# Antibody Fv variants against UPF0237 protein ENN33_10635

The target is UPF0237 protein ENN33_10635 from Ignavibacteria, possibly a single domain of it.

Target sequence: MEKFPADDSTPASNELAEGRVIITSFGLNEPGIVAAITKSLSEAKCDIQDISQKLMEEFFTMIMIVDITNSPKDFKELQQELKEVAEKLNIKIYLQHEDVFRMMHRL

Starting Fv (H: heavy, L: light, each numbered sequentially; unprefixed residues are the target's): VH: EVKLDETGGGLVQPGRPMKLSCVASGFDFSRVSMNWVRQSPEKGLEWVAQILNRVYKYETYYSDSVKGRFTISRDDSKSSVYLQMNNLRAEDMGIYYCTSGRNPLQYWGQGTLVTVSA VL: DVVMTQTPLSLPVSLGDQASISCRSSQSHLDSNKYTPLHWYLQKPGQSPKLLIYKDPKRASGVPDRFSGSGSGTDFTLKISRVEAEDLGVYFCSQRLNNKTTFGGGTKLEIK

Folding the sequences together gives this model.
């Protein structure tokens, strides 16, 4: 499923988003997943501020906090690029604005 | 429709303080960083100060020309940003704009004039 | 601090002409450790500045496609393919690095 549900229109819709992006990824673990994701983020000039991952046997999960303010890419462009990475790696990658993530998870 | 309304400008003597206010509407103020930018014929556009949103814990930044004399602050419950200007100098004279956004500065108010004269 | 230098200071044109405005940064925008996007603003007569181009070359909402940004490194150009009366005013480039924003000195687009 391609649909990313976190793009909530409740805030003012014509406002350029700022702040941090939460990236969640999971699937079957293979060598080089972290390297592929971080390479894509580095090429987009994103500032990776935190990474948390857990490996359970053959399963991979990771949550990243990333600042895209100085990236040449906006949220939708980055979302499309990471969708392509997810397809090549046969994993799931989801992007959410941090403030939307906090609202949805009552943080 | 986004709207930013600056108030508080006027005539002030050198060395005296002045406080500017800006009231915002048309967007979720707590999610947006805010700035003050001034404009003068001699120096053009000059960024003055920035205060980040709640996610970034309201962190503040200042241009070197005003650091230690000016304080930016905000009150999200009033959708307002403020600039406390102490020890005003002739070079501080100009039109002061309230702006929104961390980078770029997306929305701009109409400005309030600050005149520094003996 | 990063110094942004715009040329020309004044650009007289006839309506329908192509216009080209240059912005030069004292810091390379290709440095991978210090990359910063470039933005353009238009200040029409009697108005405050408005965002025109962000994260060059992206156009802000409502900006017509006759405006195009280009460039990299230290040299950036804003082109207007066919100048209209509503395009007159002062154009500023801008960037943010090390939590400080700086602007170019402005280029005034005016009728001959």
């Amino acid at each position: 499923m391609e649909k990313f549900p976190a793009d909530d229109s409740t805030p003012a819709s014509n406002e350029l988003a700022e702040g941090r992006v939460i990236i969640t990824s999971f699937g079957l673990n293979e060598p080089g997943i972290v390297a592929a994701i971080t390479k894509s983020l580095s090429e987009a000039k994103c500032d990776i501020q935190d990474i948390s991952q857990k490996l359970m046997e053959e399963f991979f999960t990771m949550i990243m906090i990333v600042d895209i303010t100085n990236s040449p890419k906006d949220f939708k462009e980055l979302q499309q690029e990471l969708k392509e990475v997810a397809e090549k790696l046969n994993i799931k990658i989801y992007l959410q604005h941090e403030d939307v993530f906090r609202m949805m998870h009552r943080l | 429709e986004v709207k930013l309304d600056e108030t508080g400008g006027g005539l002030v003597q050198p060395g005296r303080p002045m406080k500017l206010s800006c009231v915002a509407s048309g967007f979720d103020f707590s999610r947006v960083s805010m700035n003050w930018v001034r404009q003068s014929p001699e120096k053009g556009l000059e960024w003055v100060a920035q205060i980040l949103n709640r996610v970034y814990k309201y962190e503040t930044y200042y241009s070197d020309s005003v650091k230690g004399r000016f304080t930016i602050s905000r009150d999200d419950s009033k959708s307002s940003v403020y600039l406390q200007m102490n020890n005003l100098r002739a070079e501080d004279m100009g039109i002061y704009y309230c702006t929104s956004g961390r980078n770029p500065l997306q929305y701009w108010g109409q400005g309030t004039l600050v005149t520094v004269s003996a | 601090d990063v110094v942004m230098t715009q040329t020309p200071l004044s650009l007289p044109v006839s309506l329908g002409d192509q216009a080209s405005i240059s912005c030069r940064s004292s810091q390379s925008h290709l440095d991978s450790n210090k990359y910063t996007p470039l933005h353009w603003y238009l200040q029409k007569p009697g108005q405050s500045p408005k965002l025109l181009i962000y994260k060059d070359p992206k156009r802000a909402s409502g900006v017509p496609d006759r405006f195009s940004g280009s460039g990299s490194g230290t040299d950036f150009t804003l082109k207007i393919s066919r100048v209209e009366a509503e395009d007159l005013g002062v154009y500023f480039c801008s960037q943010r690095l090390n939590n400080k924003t700086t602007f170019g000195g402005g280029t005034k687009l005016e009728i001959k």

All structures and outcomes here are computed predictions, and none is an experimental measurement.

## 1. L:Tyr35 to Asp

L:Tyr35, in CDR-L1, rests against target Lys45, Asn70 and Pro72. With Asp in its place, predicted affinity falls sharply relative to the parent sequence, the best design so far, which is retained. No reliable pose emerges. A short, negative side chain probably cannot cover the surface that the ring does.

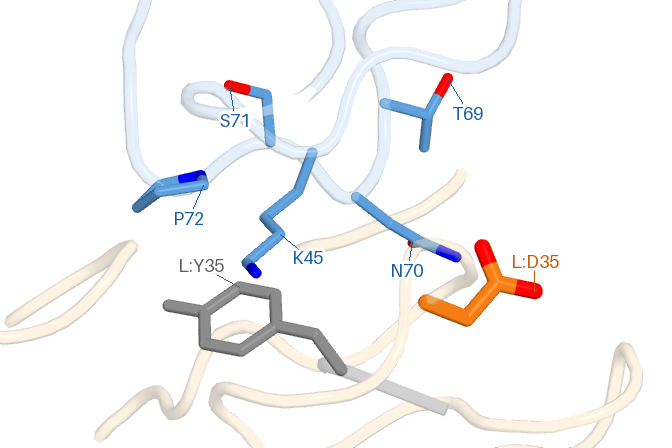
L:Tyr35 to Asp, overlaid on the parent pose near Lys45, Asn70 and Pro72, with the old side chain gray, the new orange and target residues blue. The close-ups each come from a single predicted structure, whose polar contacts are dashed; some don't hold up in repeat predictions, and the text doesn't count them.

## 2. H:Val32 to Ser and H:Gln106 to Lys

H:Val32 (CDR-H1) grazes Glu18, while H:Gln106 (CDR-H3) lies against Glu15 and Leu16. Predicted binding is essentially unchanged, and the parent sequence stays. Ser remains marginal, and Lys keeps the Glu15 contact but loses Leu16, forming no salt bridge.

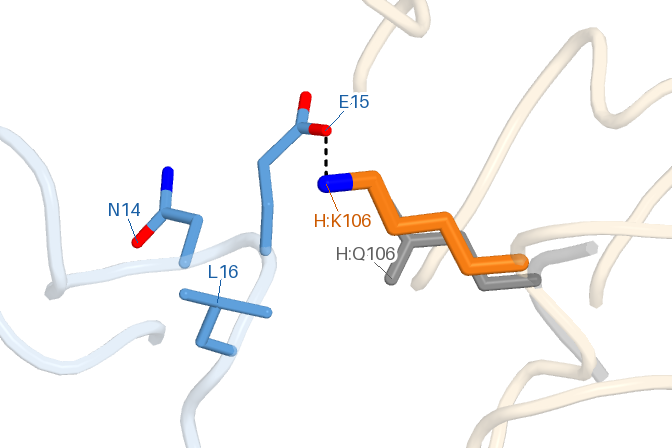
H:Gln106 to Lys, with Asn14, Glu15 and Leu16.

## 3. H:Asp28 to Glu

H:Asp28, in CDR-H1, has no persistent target contact. The replacement leaves predicted affinity about level and is not kept. H:Arg31 gains contact with Met103 and H:Arg102 with Glu18, but Glu itself stays unengaged, which probably explains the indifference.

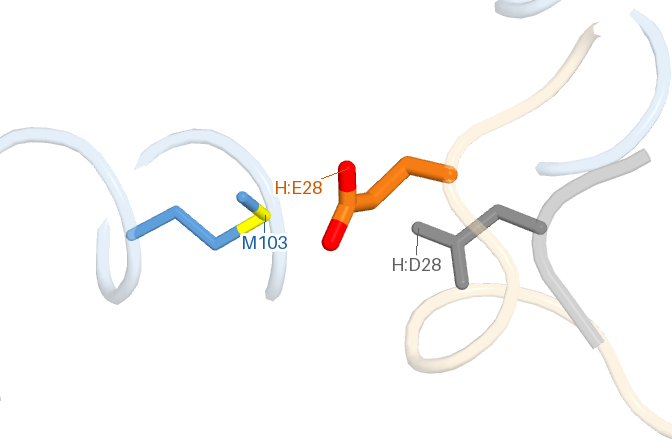
H:Asp28 to Glu, with Met103.

## 4. H:Tyr56 to Ile and L:Ser32 to Tyr

H:Tyr56 (CDR-H2) lies against Arg20 and hydrogen-bonds to its backbone, whereas L:Ser32 (CDR-L1) makes no regular contact. The pair is predicted to weaken binding and is dropped. The pose is uncertain. Ile cannot supply the side-chain hydrogen bond, although either replacement could be responsible.

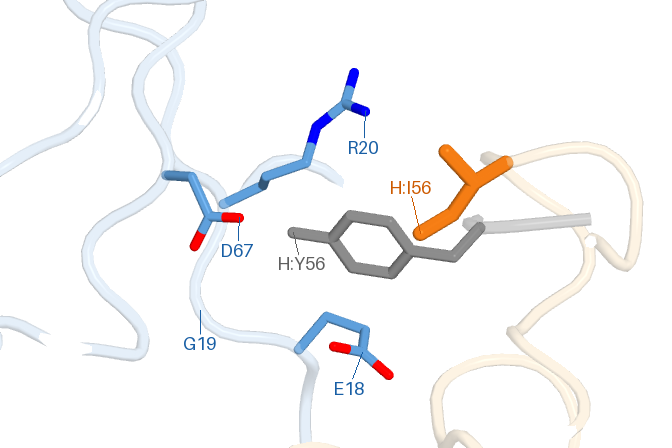
H:Tyr56 to Ile, with Glu18, Gly19, Arg20 and Asp67.

## 5. H:Tyr56 to Asp and L:Arg96 to Tyr

This variant changes the same Arg20 partner, H:Tyr56, together with L:Arg96 in CDR-L3, which only brushes Asn70. Predicted binding is reduced, so the parent sequence stands. With no dependable pose, this variant alone cannot separate the two effects.

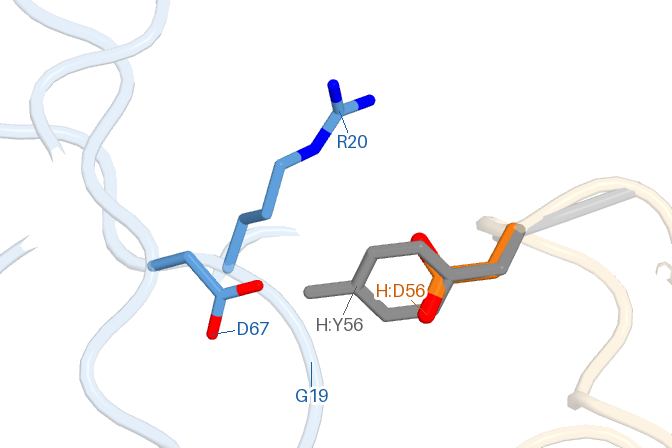
H:Tyr56 to Asp, overlaid on the parent pose near Gly19, Arg20 and Asp67.

## 6. H:Tyr56 to Asp

Here only H:Tyr56, with its packing and backbone hydrogen bond at Arg20, is replaced. The modelled interaction gets weaker, again without a settled pose, and the variant is discarded. Asp is therefore sufficient for a loss like that of variant 5. Although it could in principle pair with Arg20, it is probably too short, and brings negative charge near Asp67.

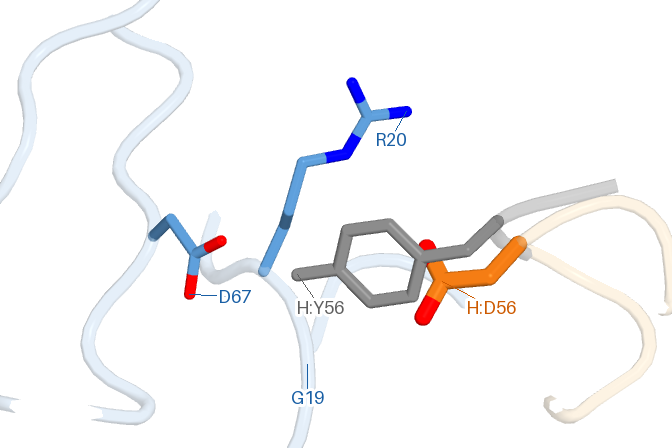
H:Tyr56 to Asp, with Gly19, Arg20 and Asp67.

## 7. H:Asn53 to Asp and H:Gly101 to Asp

H:Asn53 (CDR-H2) and H:Gly101 (CDR-H3) both sit at the edge of Glu18. Predicted affinity falls steeply, and neither replacement is kept. No credible pose is found. Added carboxylates may repel Glu18, and a side chain in place of Gly may crowd the loop, but the contributions are unresolved.

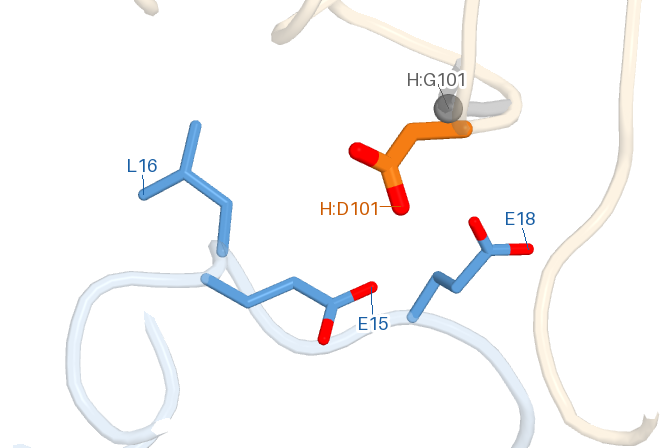
H:Gly101 to Asp, overlaid on the parent pose near Glu15, Leu16 and Glu18.

## 8. H:Arg31 to Met and L:Tyr35 to Arg

H:Arg31 (CDR-H1) packs and forms a salt bridge with Asp99, and L:Tyr35 covers Lys45, Asn70 and Pro72. Predicted binding is about the same, leaving the parent sequence in place. Met still contacts Asp99 without the salt bridge, and Arg merely skims Asn70. The pose shifts, bringing H:Arg102 against Glu18 and L:Lys58 against Asp74, which may offset the losses.

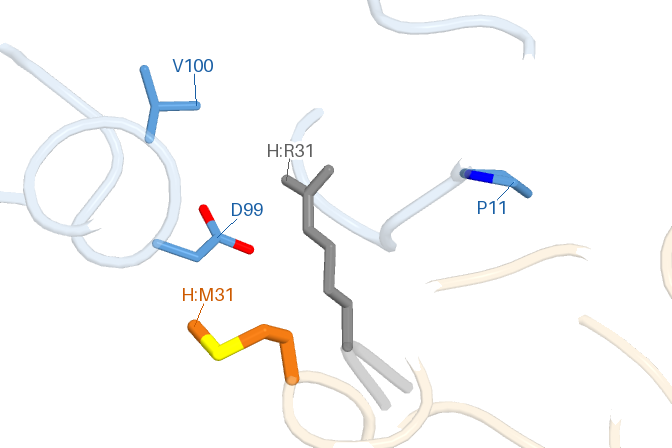
H:Arg31 to Met, with Pro11, Asp99 and Val100.

## 9. H:Gln106 to Arg

H:Gln106 contacts Glu15 and Leu16. Arg is expected to leave affinity much as it was and is not adopted. It keeps both contacts and adds a hydrogen bond to the Glu15 backbone. Elsewhere, L:Lys58 reaches Asp74 while L:Lys55 loses its bond to the Ile68 backbone, so gains and losses may cancel.

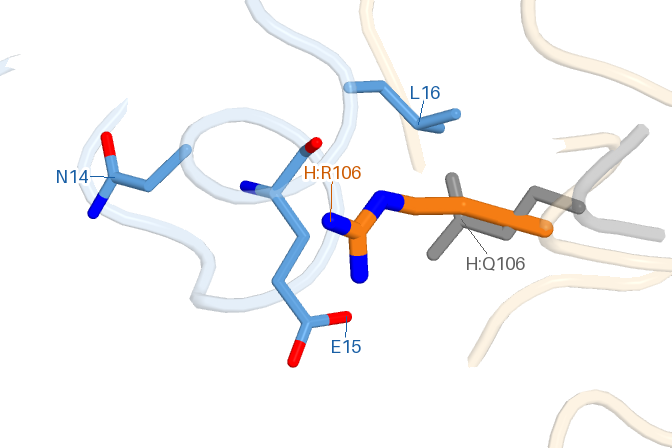
H:Gln106 to Arg, with Asn14, Glu15 and Leu16.

## 10. L:Tyr35 to Asn and L:Lys55 to Thr

L:Tyr35 lies on Lys45, Asn70 and Pro72. L:Lys55 (CDR-L2) hydrogen-bonds to the backbones of Ile68, Ser71 and Lys73 and rests on Ser71 and Pro72. The modelled interaction gets much weaker, and the pair is rejected. The pose is unresolved. Both new side chains are shorter and probably fail to reach this loop, though neither is tested alone.

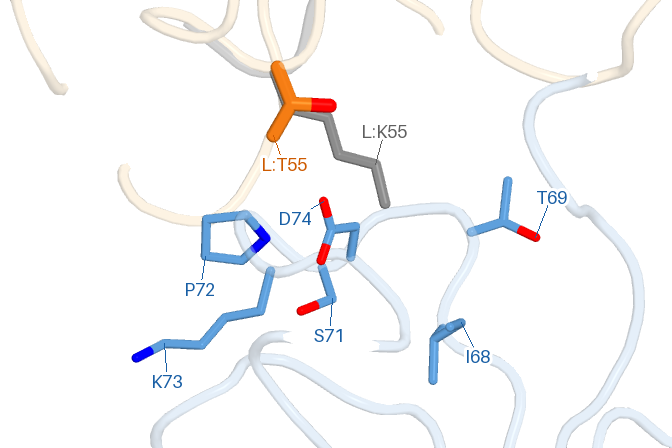
L:Lys55 to Thr, overlaid on the parent pose near Ile68, Ser71, Pro72 and Lys73.

## 11. L:Arg96 to Tyr

L:Arg96 has only a glancing contact with Asn70. Tyr is predicted to strengthen binding, and this variant becomes the parent sequence. The ring only brushes Thr69 and Asn70, but H:Asn103 gains a bond to the Thr69 backbone, H:Val55 meets Arg20 and H:Arg102 meets Glu18. Meanwhile, H:Arg102 loses its Asp67 salt bridge, and L:Lys55 its Ile68 bond and Ser71 packing. The benefit may be indirect, through reseating of neighbouring loops; in variant 5, Asp at H:56 apparently masks it.

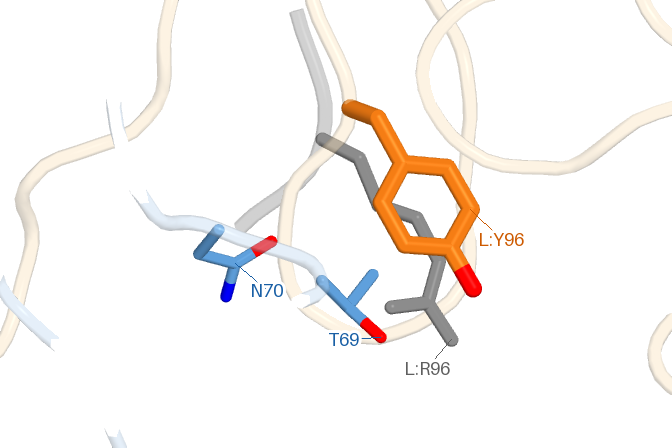
L:Arg96 to Tyr, with Thr69 and Asn70.

## 12. H:Tyr56 to Arg and H:Ser100 to Thr

H:Tyr56 now lies on Glu18 and Arg20, hydrogen-bonding to Asp67 and the Arg20 backbone. H:Ser100, at the base of CDR-H3, grazes Leu16. Predicted affinity rises, and both replacements enter the parent sequence. The contacts do not explain this: Arg sits near the like-charged Arg20, and Thr remains peripheral. L:Tyr96 settles onto Thr69, but H:Asn53 loses packing with Glu18 and H:Val55 with Arg20. Neither replacement can be credited separately.

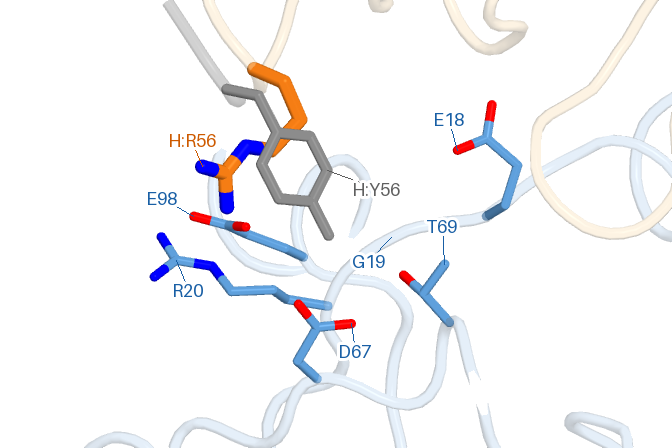
H:Tyr56 to Arg, with Glu18, Arg20, Asp67 and Thr69.

## 13. H:Asn53 to Ser and H:Arg56 to Tyr

H:Asn53 makes slight contact with Glu18, and H:Arg56 sits close to Arg20. Predicted binding is improved, giving a new parent sequence that retains H:Thr100 and L:Tyr96. Ser packs and hydrogen-bonds with Glu18. The restored Tyr lies on Glu18, Arg20 and Asp67, bonding to Asp67, Thr69 and the Arg20 backbone. H:Val55 trades Asp99 for Glu18 and Arg20, while H:Arg102 loses its Glu18 packing. The added hydrogen bonds and relief of charge repulsion may both contribute.

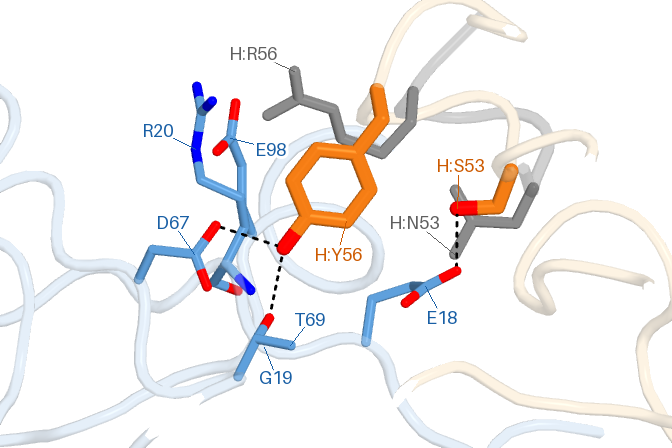
H:Arg56 to Tyr and H:Asn53 to Ser, with Glu18, Arg20, Asp67 and Thr69.

## 14. H:Val55 to Lys and L:Lys58 to His

H:Val55 (CDR-H2) sits against Glu18, Arg20 and Glu98. L:Lys58 (CDR-L2) bonds to the Pro72 backbone and packs and forms a salt bridge with Glu77. The pair is expected to reduce affinity greatly and is not kept. No trustworthy pose results. Lys may fit poorly beside Arg20, and the shorter, mostly neutral His would probably lose the salt bridge; either could dominate.

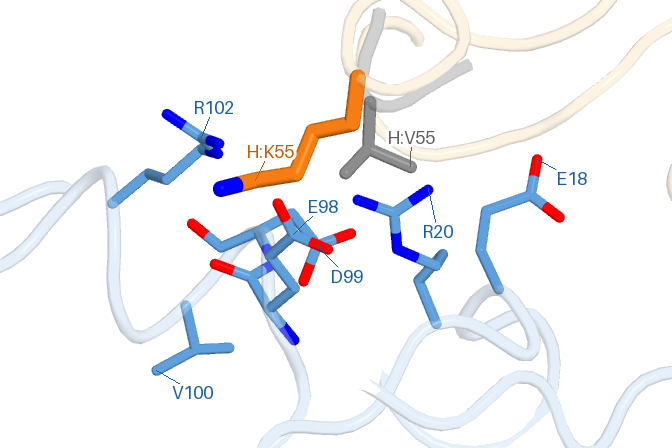
H:Val55 to Lys, overlaid on the parent pose near Glu18, Arg20 and Glu98.

## 15. L:Pro37 to Leu

L:Pro37, in CDR-L1, contacts Asn70. Predicted affinity holds roughly steady with Leu, and the parent sequence is retained. Leu extends the contact to Pro72, and L:Lys55 gains a bond to the Thr69 backbone. Loss of the H:Ser53 bond to Glu18 and of L:Lys58 packing with Glu77 may balance these gains.

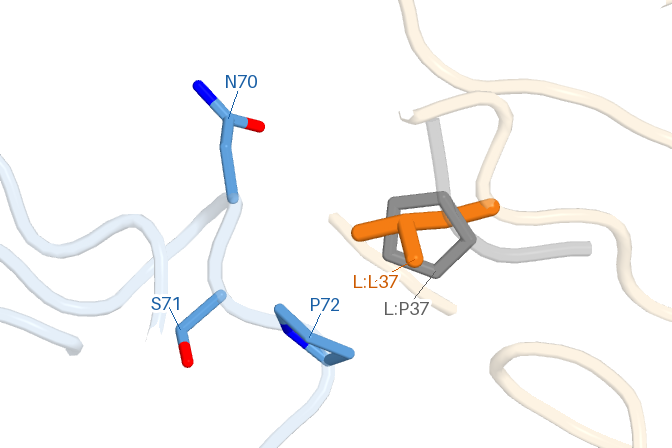
L:Pro37 to Leu, with Asn70, Ser71 and Pro72.

## Final design and target preferences

Variant 13 is the best overall, differing from the start by H:Asn53 to Ser, H:Ser100 to Thr and L:Arg96 to Tyr. Its predicted binding is greatly improved over the start, although confidence in the modelled interface is only moderate.

Final sequence: VH: EVKLDETGGGLVQPGRPMKLSCVASGFDFSRVSMNWVRQSPEKGLEWVAQILSRVYKYETYYSDSVKGRFTISRDDSKSSVYLQMNNLRAEDMGIYYCTTGRNPLQYWGQGTLVTVSA VL: DVVMTQTPLSLPVSLGDQASISCRSSQSHLDSNKYTPLHWYLQKPGQSPKLLIYKDPKRASGVPDRFSGSGSGTDFTLKISRVEAEDLGVYFCSQYLNNKTTFGGGTKLEIK

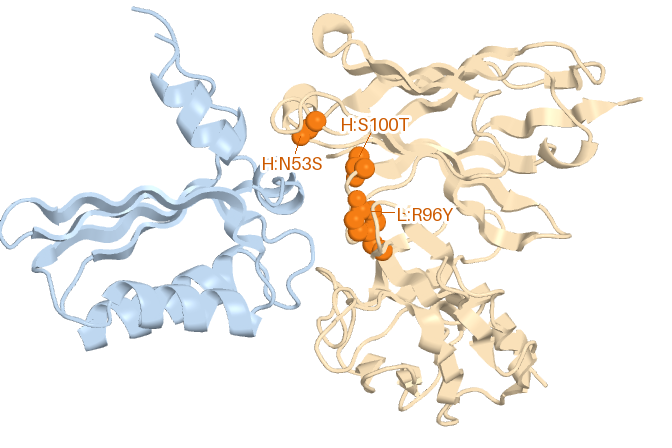
The final complex, with the target pale blue, the binder pale orange and side chains that differ from the start as orange spheres.

On the heavy chain, the predictions favor small hydroxyl side chains at H:33 and H:53 to hydrogen-bond with Glu18, a compact Val at H:55, and Tyr at H:56 to span Glu18, Arg20, Asp67 and Thr69. Arg at H:56 is also accommodated, at least alongside H:Thr100, whose own contribution is unknown. H:Asn103 supplies polar contacts to Thr69 and Asn70.

On the light chain, they favor Tyr at L:96 beside Thr69, the only gain isolated to one replacement, and a large side chain at L:35 near Pro72. Long, positive side chains at L:55 and L:58 appear suited to the backbone around Ser71 and Pro72 and to Glu77, although these positions are altered only in pairs.

The predictions disfavor Asp at L:35 or H:56 and, with less certain attribution, added acids beside Glu18, Lys at H:55 and shortening of the CDR-L2 lysines. Extra positive charge at H:106, a longer acid at H:28 and more bulk at L:37 bring no predicted advantage.